Problems in Binder Design: Side Chains Against a DUF192 Domain Protein

The target is a DUF192 domain-containing protein from Candidatus Uhrbacteria.

Target sequence: MKLTQKIGGVALALMLLGGGCSNGPSVDVAGQLAVIGLPNGKTIQVEVARTPSERAAGLSDRTSLKGGMLFCMGETKQQNFWMLGMKIPIDMVWIHGGEVRGVSAQVPVRENEDWARRSSNEPVNMVLELPSGAAKGFGLEPGVMLEDTNSACG
Starting binder sequence: QTLEELVEEAADAAEENDAKAYKKLVKKAVKQYKKENGLDPDEEDESTKEALDEVLELLEERGVFVGQ

Backbone model:
């Protein structure tokens, strides 16, 4: 048995895990959705990643986004994200306790032939990834409060 | 190689932005986790996802996020 080392990255490992039998659909990241409250009373619908493998799969291989993804981190600390396996640029919104702490806007897939990397530069417990440019369009900047992120992460 | 040693090597590869080495080392670490826990390291089943989650959690605890 192999994790399909020639084909596999973390994203492909999720396919292989599901190939045996469908006995744990609630652990898959695909299809889990939450509604997040924005400033001015508007909302967005996002996918939620709660487990380490869901977070590692993230939005890799997507060629377009309809909403975004809320990453529920297991620990409040400085978070380090990279664009490994990504096909499109995105915004990273760094969140602690529902408050935006920072935004890494328009993160490219690669920088100087390496996968782009970003840090929250302070302790956060959630990261909201959005289509590139959407964070500004939603008015997300340090100090802004988002609704329902804590309940979405459970 | 122990699970801890493989996780340390994977973390180093991630810090160096060496995606190929990182993916290879994560796969090795998953097999080692299963071996150390009395599981079949060559079986592709639900235990593989649980092993992957554990390996990735160990990497996250070291400050390495394994990607998007």
């Amino acid at each position: 048995m192999k994790l399909t080392q020639k084909i596999g990255g973390v994203a492909l490992a999720l396919m292989l895990l599901g190939g045996g039998c469908s006995n744990g659909p609630s652990v898959d990241v695909a299809g889990q959705l939450a509604v997040i409250g924005l400033p001015n009373g508007k909302t967005i619908q996002v996918e939620v990643a709660r487990t380490p493998s869901e977070r590692a799969a993230g939005l890799s291989d997507r060629t377009s986004l309809k909403g975004g993804m809320l990453f529920c981190m297991g620990e409040t600390k400085q978070q380090n994200f990279w664009m490994l396996g990504m096909k499109i640029p995105i915004d990273m919104v760094w969140i602690h306790g529902g408050e935006v702490r920072g935004v890494s806007a328009q993160v490219p897939v690669r920088e100087n032939e390496d996968w782009a990397r970003r840090s929250s530069n302070e302790p956060v417990n959630m990261v909201l990834e959005l289509p590139s440019g959407a964070a500004k369009g939603f008015g997300l900047e340090p100090g802004v409060m988002l609704e329902d992120t804590n309940s979405a992460c459970g | 190689q122990t699970l801890e040693e493989l996780v340390e090597e994977a973390a180093d590869a991630a810090e160096e932005n060496d995606a190929k080495a990182y993916k290879k080392l994560v796969k090795k670490a998953v097999k080692q986790y299963k071996k150390e826990n009395g599981l079949d390291p060559d079986e592709e089943d639900e235990s593989t996802k649980e092993a992957l989650d554990e390996v990735l959690e160990l990497l996250e605890e070291r400050g390495v996020f394994v990607g998007q």

Nothing here was tested at the bench: the structures and the effects on binding are all computed by models.

Problem. The starting binder is the first template. A step makes three replacements in its helix 3: L52F, E60Q and R62Y. Leu52 packs on the target's Ser53. Glu60 forms a salt bridge with target Arg55, and its backbone hydrogen-bonds to Lys77. Arg62 has no lasting contact. Explain whether the variant gains or loses affinity compared with the template.

Solution. It loses affinity, by a large predicted margin, and the template stands. Phe52 reaches Ala13 as well as Ser53, and Tyr62 still touches nothing. Gln60 keeps a hydrogen bond to Arg55, but being neutral it cannot form the salt bridge, which may be part of the cost.

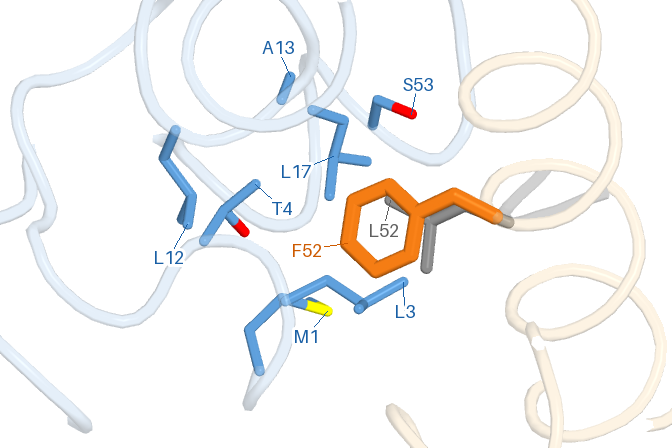
Close-up of L52F near target residues Ala13, Leu17 and Ser53, with the old side chain gray, the new one orange and the target blue. Only one of the repeated predictions is pictured each time, with dashes for its possible hydrogen bonds; the text follows the consensus of the predictions, so the two can differ.

Problem. The next step pairs E46P, in helix 3, with F65Q, in the C-terminal loop. Glu46 has no steady contact; Phe65 packs on the target's Asn80 and Phe81. Does the pair improve complementarity at the interface?

Solution. No, binding is predicted to worsen, so the template is kept. Gln65 actually touches more of the target, adding Met73 and Gln79 and backbone hydrogen bonds with Asn80 and Trp82. The contacts therefore do not explain the result. One possible reason is Pro46, since proline fits poorly within a helix.

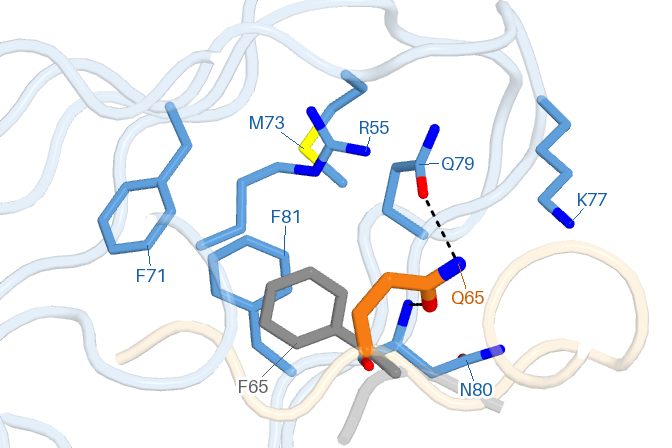
Close-up of F65Q near target residues Met73, Gln79, Asn80 and Phe81.

Problem. Now D45L, E60M and V66D are made together. Asp45, in a loop, touches nothing steadily. Glu60 holds Arg55 by charge and Lys77 through its backbone. Val66, in the C-terminal loop, hydrogen-bonds to Trp82 through its backbone. Should these replacements go into the affinity-maturation round?

Solution. No; together they seem to undermine binding badly, according to the prediction, and the template is unchanged. The binder shifts on the target. Asp66 gains a salt bridge with Lys77 and hydrogen bonds to Asn80, while Met60 merely packs on Pro52 and Arg55. Leu45 stays free. A likely factor is that methionine has no charge to offer Arg55.

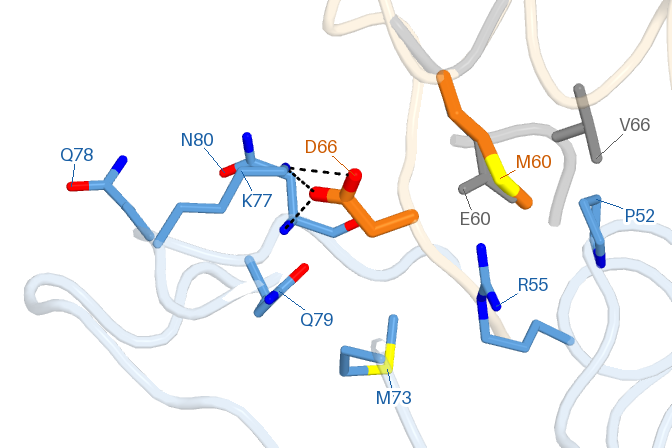
Close-up of V66D and E60M near target residues Arg55, Lys77 and Asn80, with the old binder laid onto the new pose.

Problem. This step combines D53L, in helix 3, with Q68E, at the C-terminus. Asp53 packs on Pro52 and hydrogen-bonds to both the side chain and the backbone of target Ser53. Gln68 packs on Trp82, Met83, Met86 and Glu129, and hydrogen-bonds to Glu129. Rate the pair as a modification to the binder.

Solution. Harmful, most likely, and severely so by prediction; the template remains. The model cannot place this variant reliably, so its new contacts are unknown. Leucine cannot make the side-chain hydrogen bonds that Asp53 makes, which is a plausible reason for some of the loss.

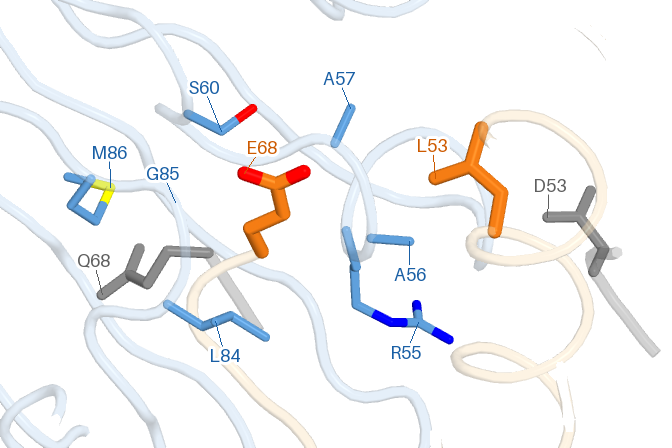
Close-up of Q68E and D53L near target residues Ala56, Ser60, Leu84 and Met86.

Problem. Two aromatic residues come in: Y22W, in helix 2, and Q68Y. Tyr22 packs on the target's Trp82 and Leu84, and Gln68 has the contacts just described. Could the pair cost the binder some of its grip?

Solution. Yes, the grip is predicted to loosen, and the template is retained. Trp22 keeps both of Tyr22's partners. Tyr68 turns to Ala56, Ala57, Trp82, Leu84 and Met86, giving up the hydrogen bond to Glu129. That lost polar contact may matter, though the two replacements are not separated.

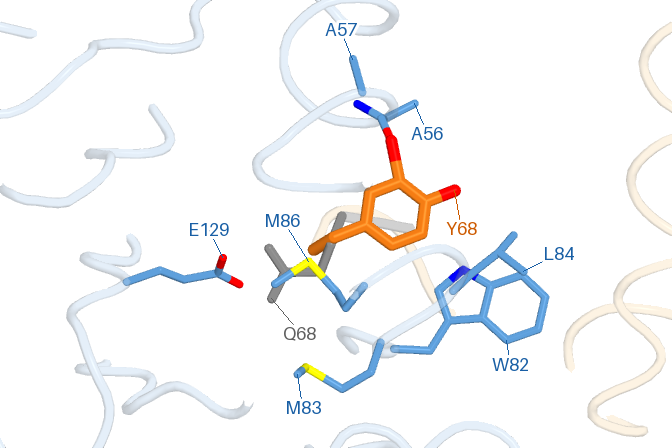
Close-up of Q68Y near target residues Ala56, Trp82, Leu84, Met86 and Glu129.

Problem. The step is A14E, K34E and K49Q. Ala14, in helix 1, packs on Trp82. Lys34, in helix 2, has no steady contact. Lys49, in helix 3, hydrogen-bonds to target Ser53. Explain whether the variant gains or loses affinity.

Solution. It loses affinity, heavily by prediction, and the template holds. Yet Glu14 still packs on Trp82 and adds a salt bridge with Arg117, Gln49 keeps the bond to Ser53, and Glu34 remains free. The contacts give no good account of so large a drop.

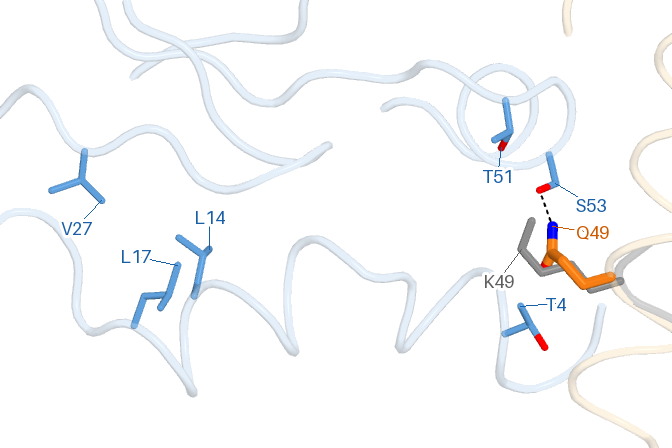
Close-up of K49Q near target residues Leu14, Leu17, Thr51 and Ser53.

Problem. N17K, in the loop after helix 1, is joined by L56A, in helix 3. Asn17 packs on Asp114 and Arg117, and its side chain hydrogen-bonds to the backbone of Trp115. Leu56 packs on Pro52, Ser53 and Ala56. Does the pair improve complementarity?

Solution. No, binding is predicted to be much worse, and the template is kept. The pose shifts. Lys17 pairs with Asp114 but sits near the like charge of Arg117. Ala56 on the binder keeps only Pro52, probably because its side chain is too small to fill leucine's place.

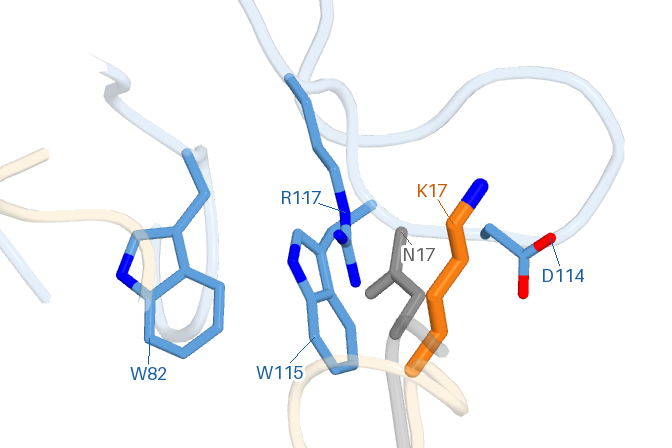
Close-up of N17K near target residues Trp82, Asp114, Trp115 and Arg117.

Problem. Two small residues change: A14V, in helix 1, and A19G, at helix 2. Ala14 packs on Trp82; Ala19 only grazes Leu84 and Trp115. Should these go into the affinity-maturation round?

Solution. Yes; the pair seems to boost binding, by prediction, and both replacements enter the template. Val14 still packs on Trp82, and its backbone now hydrogen-bonds to Arg117. Gly19 remains at the edge of contact, near Trp82 as well. The pose shifts a little of everything, so the contacts do not say which replacement helps.

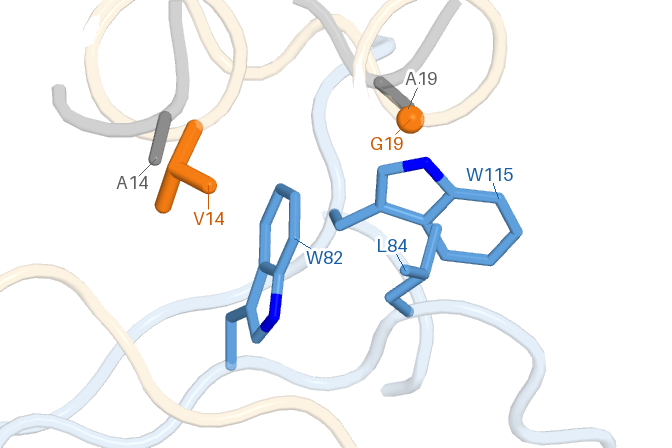
Close-up of A14V and A19G near target residues Trp82, Leu84 and Trp115.

Problem. On the new template, Y22F, D53R and L56A are made together. Tyr22 packs on Trp82 and Leu84. Asp53 packs on Pro52 and hydrogen-bonds to Ser53. Leu56 covers Pro52, Ser53 and Ala56. Rate the set as a modification.

Solution. Harmful, most likely, with a large predicted loss; the template stays. No dependable pose emerges, so no new contacts can be read. Replacing acidic Asp53 with a basic residue, beside a target surface that includes Arg55, is one plausible cause.

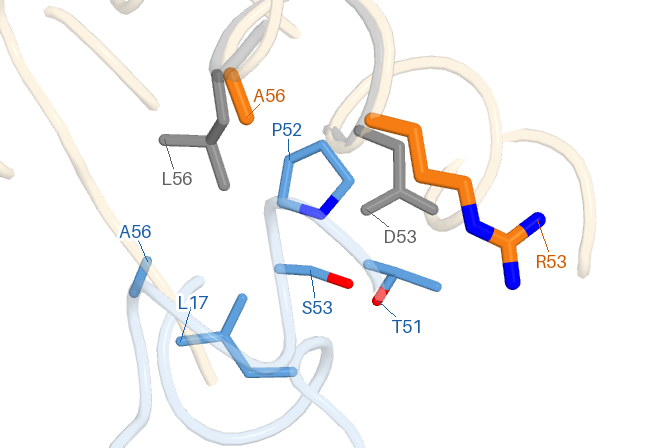
Close-up of D53R and L56A near target residues Pro52, Ser53 and Ala56, with the variant laid onto the earlier design's pose.

Problem. The step is E16Y, L56M and E60L. Glu16, in helix 1, just grazes Arg117. Leu56 packs on Pro52, Ser53 and Ala56, and Glu60 bonds to Arg55 and Lys77. Could this cost the binder some of its grip?

Solution. Yes, the grip is predicted to loosen greatly, so the template is unchanged. Tyr16 still only grazes Arg117, Met56 loses Ser53, and Leu60 is left with a faint touch on Lys77. The pose also moves. The missing charge opposite Arg55 is again a likely contributor.

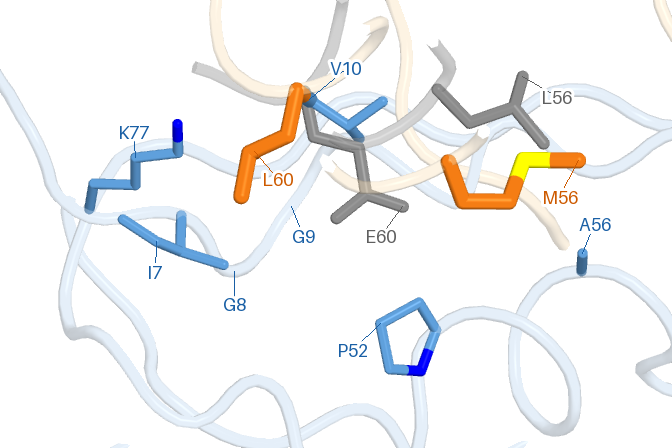
Close-up of L56M and E60L near target residues Pro52, Ala56 and Lys77.

Problem. Here G19F, T48L and Q68V come together. Gly19 lies lightly against Trp82, Leu84 and Trp115. Thr48, in helix 3, packs on Leu16. Gln68 packs on Phe81 and Met86, and hydrogen-bonds to Ser60 through its backbone and to Glu129. Explain whether affinity rises or falls.

Solution. It falls, by prediction, and the template remains. Phe19 packs firmly on its three neighbors, and Leu48 moves to Leu17. Val68 packs on Ser60 and Met86 but no longer bonds to Glu129, which valine's nonpolar side chain cannot do. The pose shifts too, and Asn17 loses its hold on Trp115.

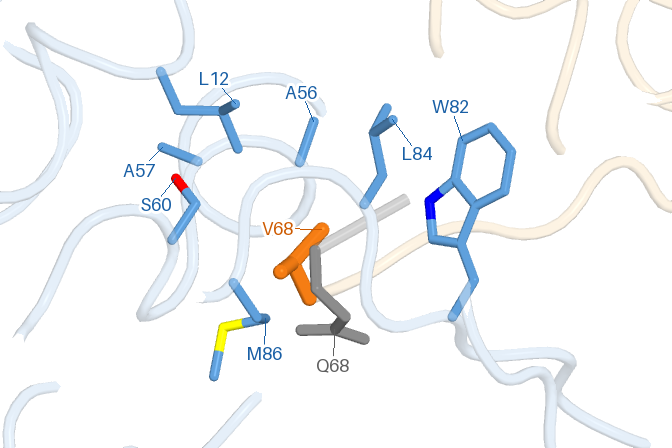
Close-up of Q68V near target residues Ser60, Trp82, Leu84 and Met86.

Problem. V14A restores the earlier alanine in helix 1, alongside E57D in helix 3. Val14 packs on Trp82 and bonds to Arg117 through its backbone; Glu57 grazes Pro52 and Arg55. Does the pair improve complementarity?

Solution. No, binding is predicted to be about unchanged, and the template keeps Val14 and Glu57. Ala14 holds both of valine's contacts, and Asp57 still grazes Pro52. With those contacts so alike, a near-equal result is unsurprising.

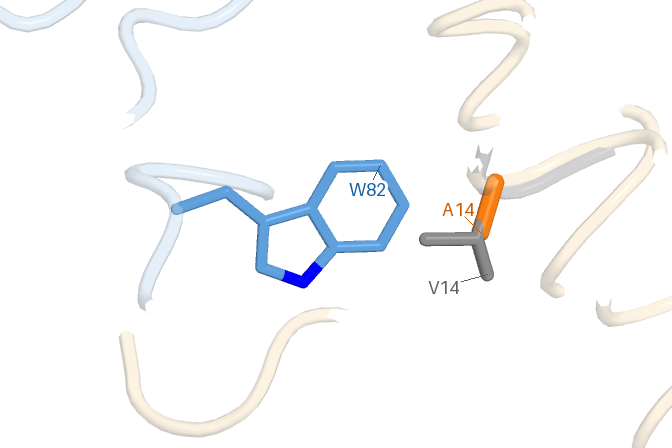
Close-up of V14A near target residue Trp82.

Problem. The step is K49I and E57L, in helix 3, with F65Y, in the C-terminal loop. Lys49 hydrogen-bonds to Ser53, Glu57 grazes Pro52 and Arg55, and Phe65 packs on Asn80, Phe81, Trp82 and Arg117. Should the set go into the affinity-maturation round?

Solution. Yes; it seems to boost binding, by prediction, and all three enter the template. Ile49 packs on Gly9, Leu12 and Ala13, Leu57 packs on Pro52, and Tyr65 keeps every partner of Phe65. Nonpolar side chains probably suit this greasy target helix better, though no replacement is tested alone.

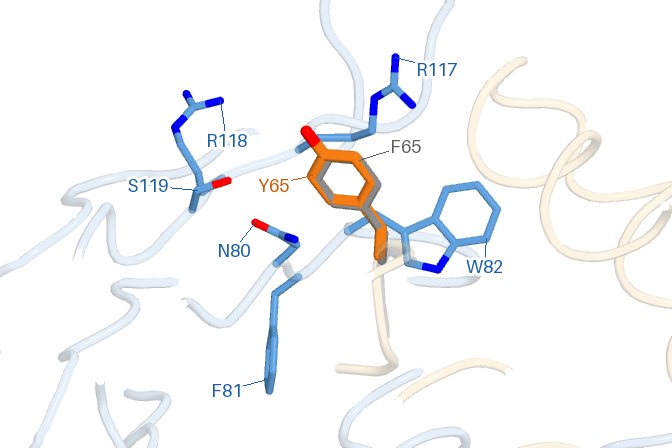
Close-up of F65Y near target residues Asn80, Phe81, Trp82 and Arg117.

Problem. From this template, K23F, in helix 2, is paired with G63W, in the loop after helix 3. Lys23 packs on Leu84; Gly63 hydrogen-bonds to Asn80 through its backbone. Rate the pair.

Solution. Harmful, most likely, and strongly so by prediction; the template holds. Phe23 packs on Leu17 as well as Leu84, and Trp63 adds Lys77 and Gln78 while keeping the bond to Asn80. Val30 does lose Leu17, but the contacts hardly explain so large a fall.

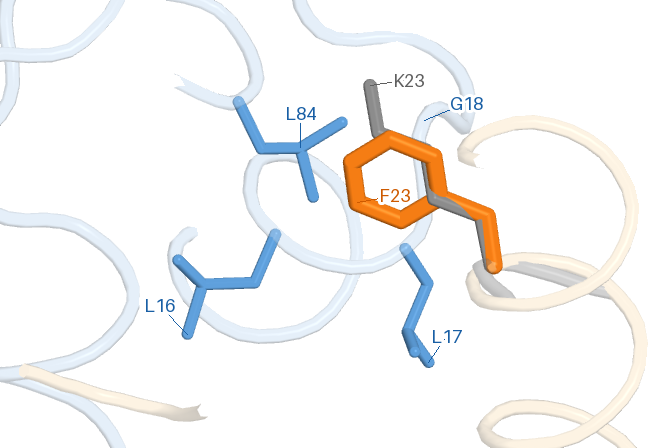
Close-up of K23F near target residues Leu16, Leu17 and Leu84.

Problem. N17K returns, with E46M and Q68E. Asn17 packs on Asp114, Trp115 and Arg117 and hydrogen-bonds to the backbone of Trp115. Glu46 grazes Val10, and Gln68 packs on Gly58, Met83 and Met86. Could this loosen the grip?

Solution. Yes, considerably, the model predicts, and the template is kept. Lys17 packs only on Asp114, Met46 touches nothing steadily, and Glu68 packs on Met86 alone while its backbone bonds with Trp82. Losing Asn17's polar contact with Trp115 is a likely part of the cost.

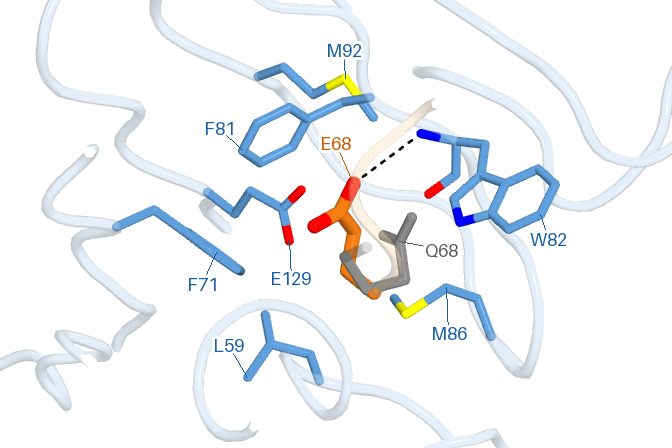
Close-up of Q68E near target residues Phe81, Trp82, Met86 and Glu129.

Problem. The C-terminal tail becomes greasier through V66F, G67I and Q68F. Val66 packs on Phe81 and forms backbone hydrogen bonds with Asn80 and Trp82. Gly67 only grazes its neighbors, and Gln68 packs on Gly58, Met83 and Met86. Explain whether affinity rises or falls.

Solution. It falls far, by prediction, and the template stands. Ile67 packs on Arg55, Phe71, Met73 and Phe81, and Phe68 moves to Ala56, Ala57, Ser60 and Leu84. Phe66, however, loses both backbone bonds, a plausible reason for the drop.

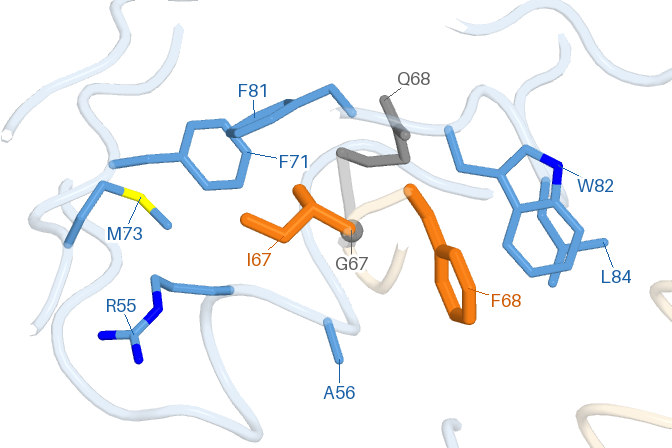
Close-up of Q68F and G67I near target residues Arg55, Ala56, Phe81 and Leu84.

Problem. The step is K23R, L52I and G63R. Lys23 packs on Leu84, Leu52 on Ala13, Leu16 and Ser53, and Gly63 bonds to Asn80 through its backbone. Does the set improve complementarity?

Solution. No, binding is predicted to be far worse, and the template is unchanged. Arg23 and Arg63 keep the old contacts, but Ile52 retains only Ala13. Isoleucine is as nonpolar as leucine, so its different shape may be what fits badly.

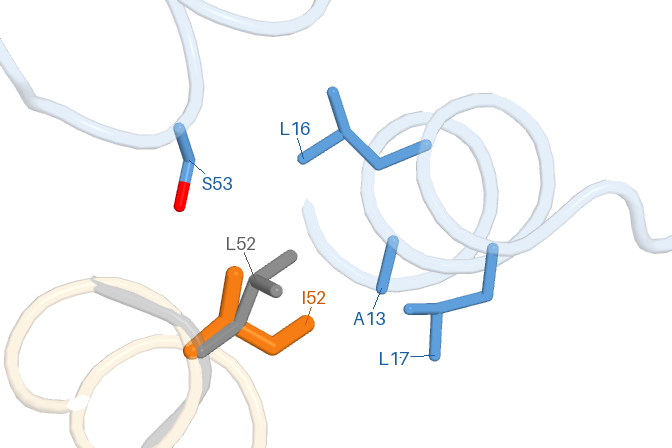
Close-up of L52I near target residues Ala13, Leu16 and Ser53.

The best design overall is therefore the template carrying A14V, A19G, K49I, E57L and F65Y, predicted to bind better than the starting binder.

Final binder sequence: QTLEELVEEAADAVEENDGKAYKKLVKKAVKQYKKENGLDPDEEDESTIEALDEVLLLLEERGVYVGQ

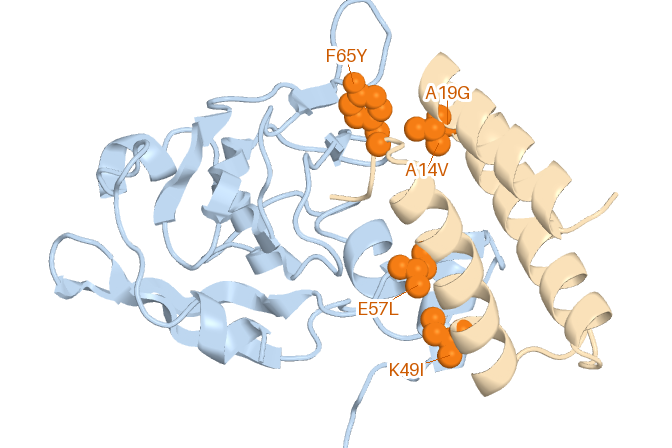
The whole final complex, with the target pale blue, the binder pale orange and the side chains that differ from the start as orange spheres.

What does this target want from a binder? The predictions favor a helix 3 with a nonpolar face and two acids. Leu52 and Leu56 cover Ala13, Leu16, Pro52 and Ala56, and every substitute tried there accompanies a large loss. Ile49 and Leu57 extend that face in a set predicted to help. Asp53 for Ser53 and Glu60 for Arg55 are best kept: no neutral or basic substitute tried at either does well.

Elsewhere, the predictions favor a small nonpolar residue at 14, with alanine and valine nearly equal, and Tyr22 against Trp82 and Leu84. They favor Asn17 over lysine near Arg117, and an aromatic residue at 65 by Phe81. In the tail, Val66 should keep its backbone bonds to the target strand, and Gln68 outlasts acidic, aromatic and aliphatic substitutes. Lys23 and Gly63 are also safer left alone. Most of these replacements were made in company, so each lesson is a leaning rather than a proof. Extra contacts alone are a poor guide: several variants gain them and are still predicted to bind worse.